# Mutations in a nanobody designed against ClpS

An arginine on a helix, flanked by a tyrosine and a valine, marks the site studied on the ATP-dependent Clp protease adapter protein ClpS of Acidipropionibacterium jensenii. Every structure and binding outcome described here came from computation rather than experiment.

Target sequence: MSQPVDGPQAAEVLVGPRCSLPAGEPTAQRLEQHEPEWTTVVWDDPINLMSYVSRVFATYFGYPRPKAHELMIQVHNEGSAVVATGSREEMETAVSGMHSYGLWATLGRVGR

Starting nanobody (VHH, 119 residues): QVQLAETGGGLVQPGGARTLSCAASESVSRFLLIGWYRQAPGKPRELVAEIFRNGGIEYGDSLKGRFTISRDNAANTVNLQMNNLAPEDTALYYCNAILRRGGRVNEYWGQGTQVTVSS

The predicted pose of the binder on its target:
């Protein structure tokens, strides 16, 4: 596991290690440092084979085959899929990775 | 049209090694994906290893570490080095490739080469 140091990491909407645990805070607000802010979105391209797209997801992201297949099905059926989330730099790298495999991909924001 | 020819199969003793080679009628650097699958009798075909045009490599779930795939542009082959072979590696090994040609992406299979590991 990473040390708490060089690159801060986010957790989801609620729950996980918290900066503020006690009920002593005057407001109920908490800062969640590790919330993902960015996504890699892959778009359907009718030229590419579905089996090729699935194999790219498994290879690049290291996903288990069922997850890679599920994401590919989503791209095919819904026209796009969020295939990864993370920091802006991580997701820009992932978009470039998808382009290097010949897939159509863009950078997005969580909740946008 | 696209021809894939496997060589290197045969009988191997347990613990042995073997290199399979797939020769292609197109330059191996042009395939979007080229690699190896295997099928043992009565079992589904499964991925052994594959290499993407950009150099990305994927191995079958239980095969990493014993098998190594490489692309040899000079010989125009894609090779599978298999080490420490066991009876469960007995199967028909197929070359598989995906090629983009004329706005279409198609998948191709070779005839297969048998690898038999004596028990």
């Amino acid at each position: 596991m990473s040390q708490p140091v060089d690159g801060p990491q986010a957790a989801e909407v609620l729950v996980g290690p918290r900066c503020s645990l006690p009920a002593g805070e005057p407001t109920a607000q908490r800062l969640e440092q590790h919330e993902p802010e960015w996504t890699t979105v892959v778009w359907d391209d009718p030229i590419n084979l579905m089996s090729y797209v699935s194999r790219v997801f498994a290879t690049y992201f290291g996903y288990p085959r069922p997850k890679a297949h599920e994401l590919m099905i989503q791209v095919h059926n819904e026209g796009s899929a969020v295939v990864a989330t993370g920091s802006r730099e991580e997701m820009e790298t992932a978009v470039s990775g998808m382009h290097s495999y010949g897939l159509w991909a863009t950078l997005g924001r969580v909740g946008r | 049209q696209v021809q894939l020819a496997e060589t290197g199969g045969g009988l191997v003793q347990p613990g042995g090694a073997r290199t399979l080679s797939c020769a292609a009628s197109e330059s191996v650097s042009r395939f979007l994906l080229i690699g190896w699958y295997r099928q043992a009798p009565g079992k589904p075909r499964e991925l052994v290893a594959e290499i993407f045009r950009n150099g990305g490599i994927e191995y079958g779930d239980s095969l990493k570490g014993r098998f190594t795939i490489s692309r040899d542009n000079a010989a125009n082959t894609v090779n599978l080095q298999m080490n420490n072979l066991a009876p469960e590696d007995t199967a028909l090994y197929y070359c598989n490739a995906i090629l983009r040609r004329g706005g279409r992406v198609n998948e191709y299979w070779g005839q297969g080469t048998q690898v038999t590991v004596s028990s």

Each step mutated the template, meaning the best design up to that point, and was compared with it. Numbering is sequential along each chain and follows no antibody scheme.

## Step 1: L32S

Leu32, in the binder's CDR1, lay against the target's Tyr52. The binder bearing L32S was predicted to engage the target less tightly than the template did. Serine still reached Tyr52, but in this setting probably covered the ring less well. Leucine was retained.

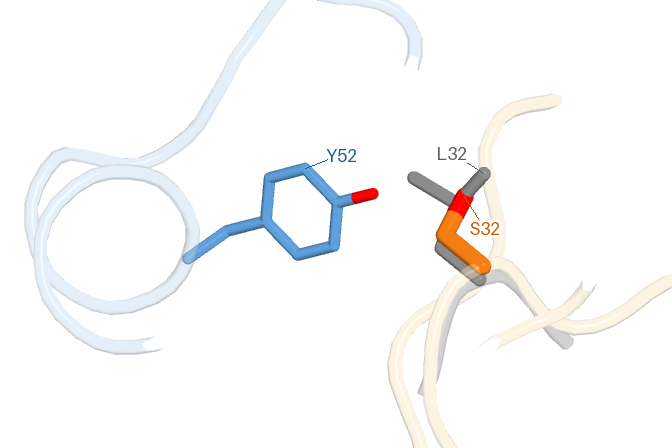
L32S beside target Tyr52, with the old side chain in gray, the new one in orange and the target in blue. Only one of the repeated predictions is pictured each time, with dashes for its possible hydrogen bonds; some don't hold up in repeat predictions, and the text doesn't count them.

## Step 2: N54Q

Asn54 in CDR2 hydrogen-bonded to the target's Ser100 and rested on its Tyr101. The N54Q variant's modelled grip was looser than before. Glutamine kept the Tyr101 contact but lost the bond, perhaps because its extra methylene misplaced the amide. Elsewhere, binder Glu58 gained a hydrogen bond to target Thr59, while binder Asn96 lost one to target Arg55. The template stood.

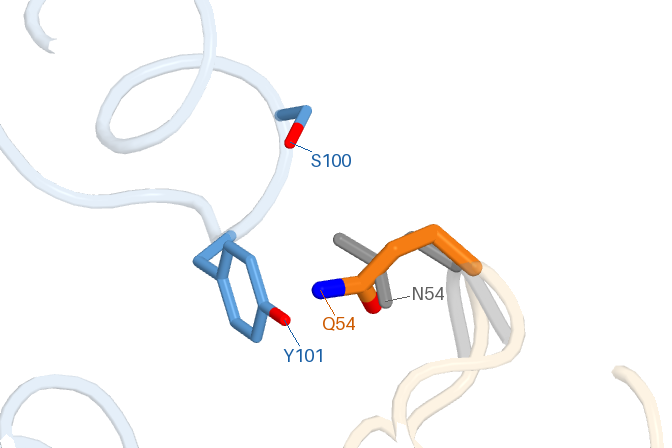
N54Q with target Ser100 and Tyr101.

## Step 3: E58W

Glu58 in CDR2 leaned on the target's Thr59. The computed effect of E58W on binding was about neutral. Tryptophan contacted target Ala58 as well as Thr59, and the pose shifted, so there was apparently room to accommodate bulk but little reward for it. The mutation was not kept.

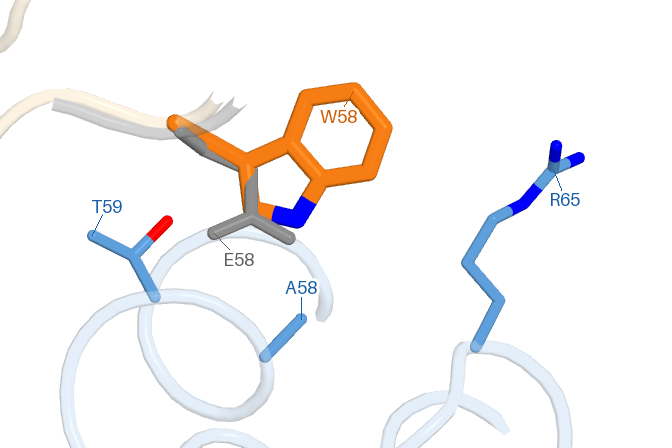
E58W with target Ala58, Thr59 and Arg65.

## Step 4: E50R

Glu50 in CDR2 lay along the target's Arg55 and formed a salt bridge with it. The binder bearing E50R was predicted to engage the target far less tightly than the template did, and could not be placed reliably. The charge reversal probably turned attraction to Arg55 into repulsion. Glutamate stayed.

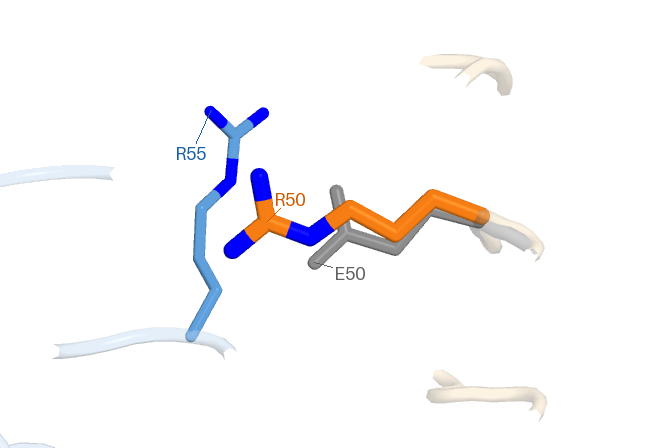
E50R near target Arg55, with the variant laid onto the earlier design's pose.

## Step 5: I98Y

Ile98 in CDR3 sat against the target's Leu49 and Tyr52. The I98Y variant's modelled grip was far looser than before. Its pose was too uncertain to assign contacts, but a long, hydroxyl-tipped ring may not have fitted the nonpolar space that isoleucine filled. The mutation was discarded.

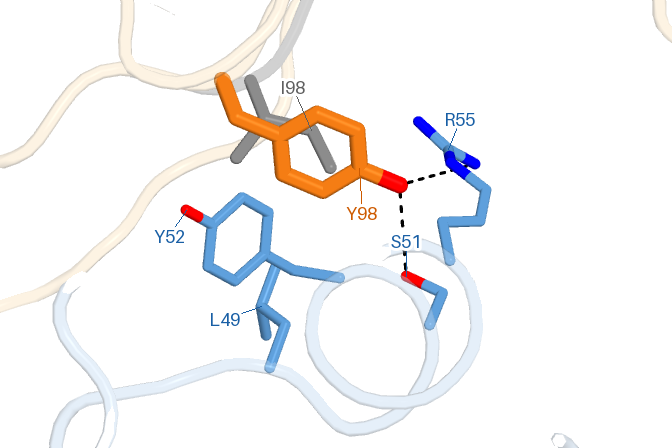
I98Y with target Leu49, Ser51, Tyr52 and Arg55.

## Step 6: L32E

Binder Leu32, still resting on target Tyr52, was changed to glutamate. The computed effect of L32E was unfavorable for binding. The contact persisted, but a carboxylate beside the ring probably paid a desolvation cost with no charged partner to offset it. The template was unchanged.

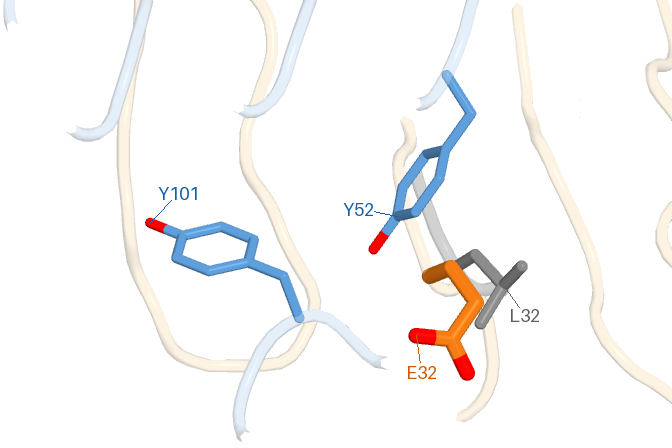
L32E with target Tyr52 and Tyr101.

## Step 7: G103L

Gly103 in CDR3 only grazed Ile47, in a loop of the target. The binder bearing G103L was predicted to engage the target more tightly than the template did. Leucine settled against Ile47, plausibly burying nonpolar surface that glycine had left open. This variant became the template.

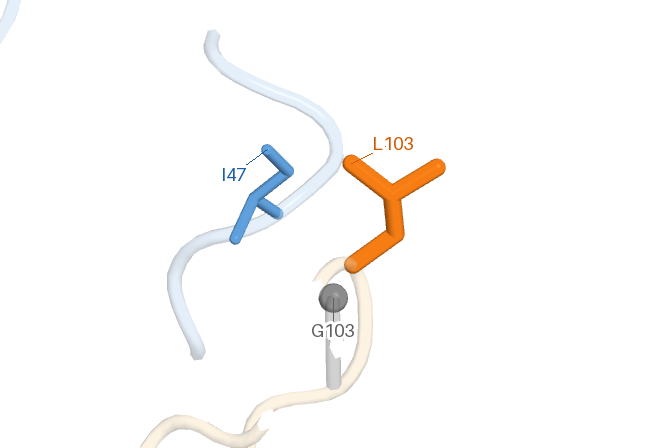
G103L beside target Ile47.

## Step 8: V105A

Val105 in CDR3 pressed on Ile47 and Leu49 of the same target loop. The V105A variant's modelled grip was tighter than before. Alanine touched both residues only lightly, so the contacts did not explain the gain, although the smaller side chain may have eased crowding. V105A was carried forward with G103L.

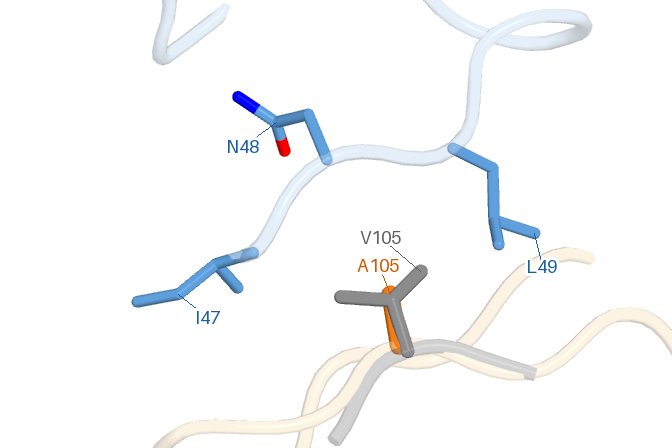
V105A with target Ile47, Asn48 and Leu49.

## Step 9: N106D

Asn106 in CDR3 made only glancing contact with the target's Leu49. The computed effect of N106D on binding was about neutral. Aspartate remained just as peripheral, which probably left its charge with little influence. Asparagine was retained.

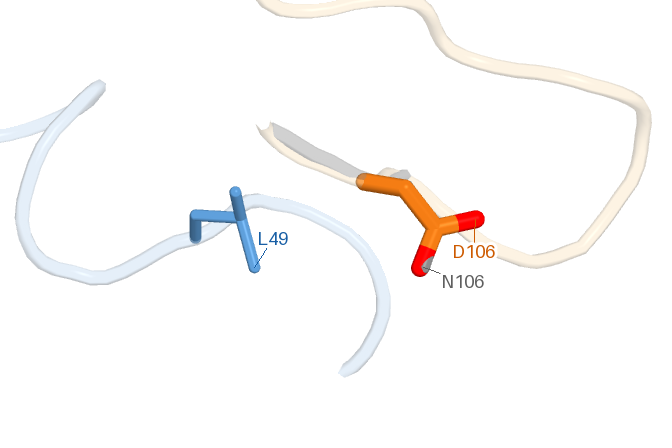
N106D near target Leu49.

## Step 10: L33M

Leu33 in CDR1 contacted both Tyr52 and Arg55 of the target. The binder bearing L33M was predicted to engage the target less tightly than the template did. Methionine kept only the Tyr52 contact. Its long, flexible chain may have fitted less well than a branched one, and it was not adopted.

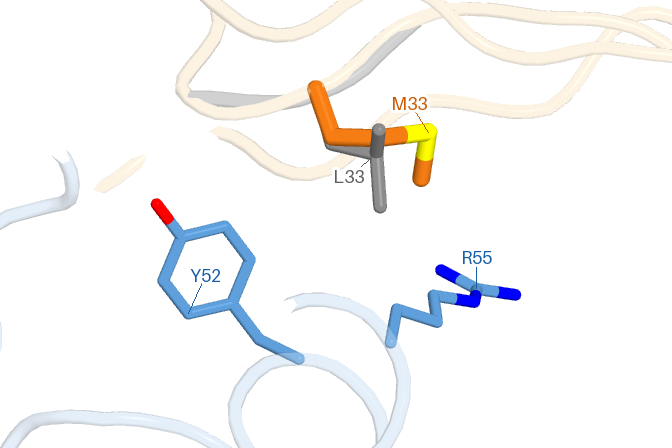
L33M with target Tyr52 and Arg55.

## Step 11: F52L

Phe52 in the binder's CDR2 nestled among the target's Tyr52, Arg55, Val56, Thr59 and Tyr101. The F52L variant's modelled grip was far looser than before, and no dependable pose emerged. Leucine, though hydrophobic, probably could not reproduce the fit of a flat ring among these helical residues. Phenylalanine stayed.

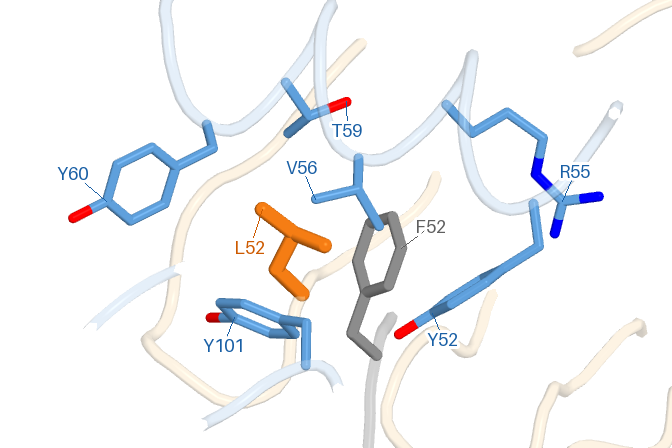
F52L with target Tyr52, Arg55, Val56, Thr59, Tyr60 and Tyr101.

## Step 12: L32V

Binder Leu32, against target Tyr52, was shortened to valine. The computed effect of L32V on binding was about neutral. Valine maintained the contact, suggesting that leucine's length was dispensable and that the earlier losses here owed more to polarity, at least with leucine next door at position 33. The template stood.

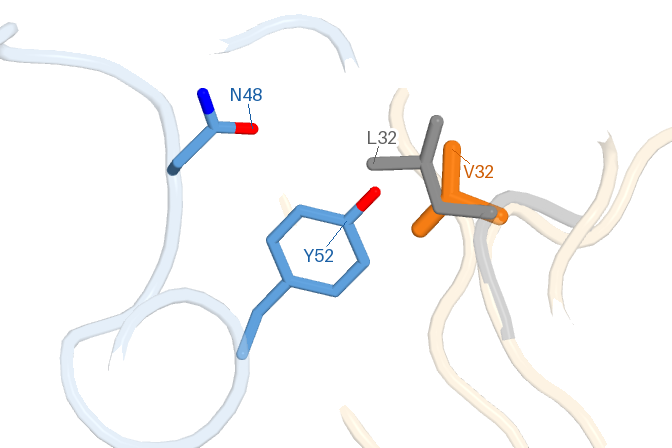
L32V with target Asn48 and Tyr52.

## Step 13: F52L/N106H

This pair replaced binder Phe52, seated between target Tyr52, Arg55, Val56, Thr59 and Tyr101, and binder Asn106, which skimmed target Leu49. The binder bearing F52L/N106H was predicted to engage the target far less tightly than the template did, and its placement was uncertain. F52L alone had been enough for such a loss, so histidine evidently offered no rescue, and its own effect remained unknown. Neither mutation was kept.

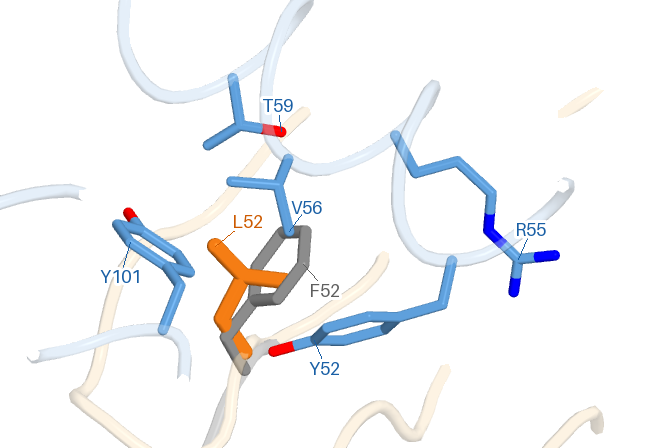
F52L with target Tyr52, Arg55, Val56, Thr59 and Tyr101, the variant laid onto the earlier design's pose.

## Step 14: E58N

In the current template, binder Glu58 touched target Thr59 and also formed a salt bridge with target Arg65. The E58N variant's modelled grip was about as tight as before. Asparagine gave up the bridge but stayed against Thr59 and hydrogen-bonded to it, while binder Arg100 gained a hydrogen bond to target Asn48. Either these changes balanced or the bridge was worth little. The mutation was not kept.

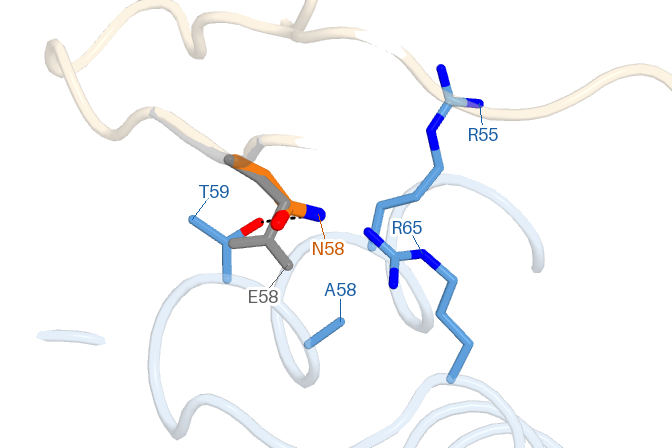
E58N with target Arg55, Ala58, Thr59 and Arg65, the old binder laid onto the new pose.

## Step 15: E58G

Binder Glu58, with its contact to target Thr59 and salt bridge to target Arg65, was reduced to glycine. The computed effect of E58G was favorable for binding. Glycine only brushed Thr59, the bridge was gone, and binder Leu103 no longer rested on target Ile47. The contacts therefore did not account for the gain, which may have reflected added backbone freedom in CDR2. E58G joined the template.

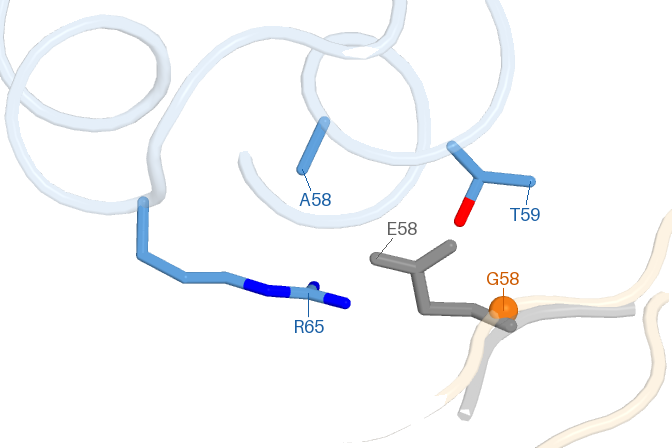
E58G with target Ala58, Thr59 and Arg65.

## Step 16: F52W

Binder Phe52, still surrounded by target Tyr52, Arg55, Val56, Thr59 and Tyr101, was enlarged to tryptophan. The binder bearing F52W was predicted to engage the target far less tightly than the template did, with no trustworthy pose. Taken with F52L, this suggested a space closely matched to a phenyl ring and too small for an indole. The template was unchanged.

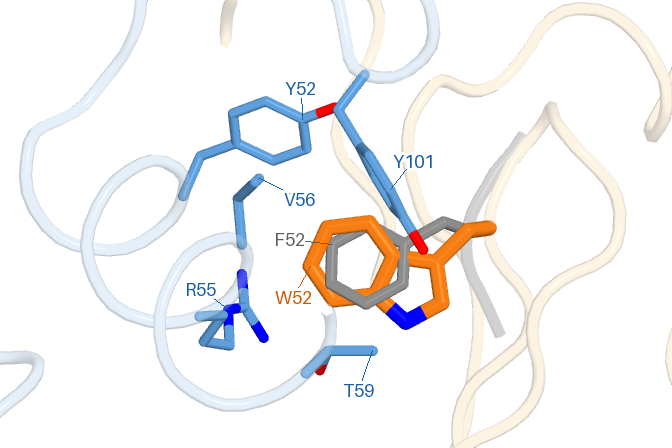
F52W with target Tyr52, Arg55, Val56, Thr59 and Tyr101.

## Step 17: E107W

Glu107 in CDR3 formed a salt bridge with the target's Arg55. The E107W variant's modelled grip was far looser than before. Tryptophan hydrogen-bonded to target Ser51 and binder Leu103 regained target Ile47, but both the bridge and the hydrogen bond from binder Asn96 to Arg55 disappeared. Stripping the arginine of these polar partners was the likely cost. Glutamate was retained.

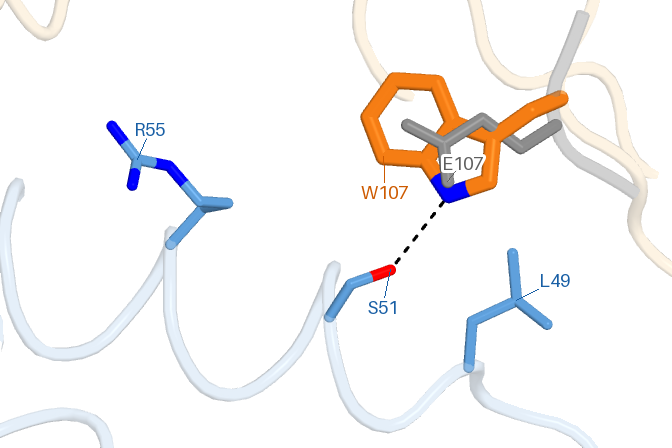
E107W with target Leu49, Ser51 and Arg55.

## Step 18: L32S/L33V

In CDR1, Leu32 lay against target Tyr52, and Leu33 against target Tyr52 and Arg55. The computed effect of L32S/L33V was favorable for binding. Both new residues contacted Tyr52, and valine no longer reached Arg55. Elsewhere, binder framework residue Asp61 came to rest on target Arg65, forming a salt bridge with it and a hydrogen bond to its backbone. Smaller CDR1 side chains may have let the binder settle toward Arg65. L32S alone had been unfavorable in an earlier template and L33V was never tried alone, so neither could be credited separately. Both were kept.

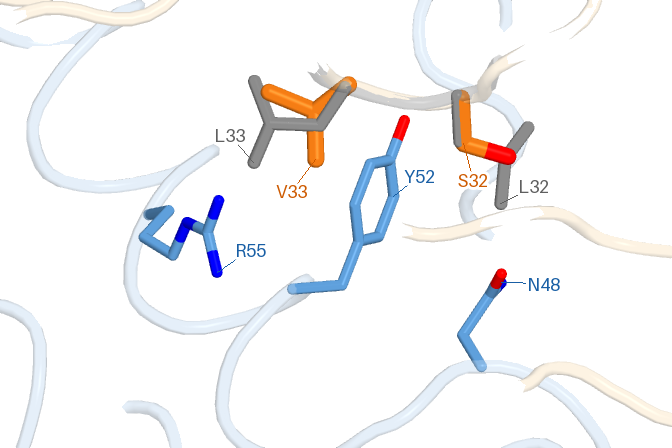
L32S/L33V with target Asn48, Tyr52 and Arg55.

## The resulting design

The best design carried L32S/L33V/E58G/G103L/V105A. Its modelled interface was confident, and its predicted binding was far better than that of the starting nanobody.

Final sequence: QVQLAETGGGLVQPGGARTLSCAASESVSRFSVIGWYRQAPGKPRELVAEIFRNGGIGYGDSLKGRFTISRDNAANTVNLQMNNLAPEDTALYYCNAILRRGLRANEYWGQGTQVTVSS

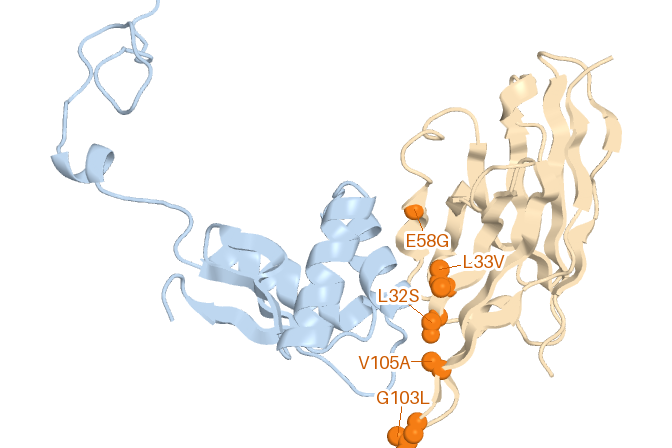
The whole final complex, with the target in pale blue, the binder in pale orange and the side chains that differ from the start as orange spheres.

## What the predictions favored at this site

The predictions favored acidic and polar partners around the target's Arg55. In the final model, binder Glu50 and Glu107 formed salt bridges with it, and binder Tyr37 and Asn96 added hydrogen bonds. The target's Arg65 offered another anchor, pairing with binder Glu50 and Asp61 and bonding to the backbone of binder Tyr59.

Closely sized side chains suited the neighboring surface. Binder position 52 called for phenylalanine, set among target Tyr52, Arg55, Val56, Thr59 and Tyr101. Position 98 suited isoleucine against target Leu49 and Tyr52, and position 54 suited the short amide of asparagine beside target Ser100.

At the margins, the predictions often favored small residues: glycine at binder position 58, alanine at 105, which ended up against target Ile47 and Leu49, and serine with valine at 32 and 33. Leucine at 103 helped when introduced, although its contact with Ile47 was absent from the final model.

The changes to avoid in the binder were, above all, a positive charge at 50, tryptophan in place of the acid at 107, a smaller or larger residue at 52, and tyrosine at 98. Lesser predicted penalties came from glutamine at 54, methionine at 33, and a polar residue at 32 while leucine remained at 33.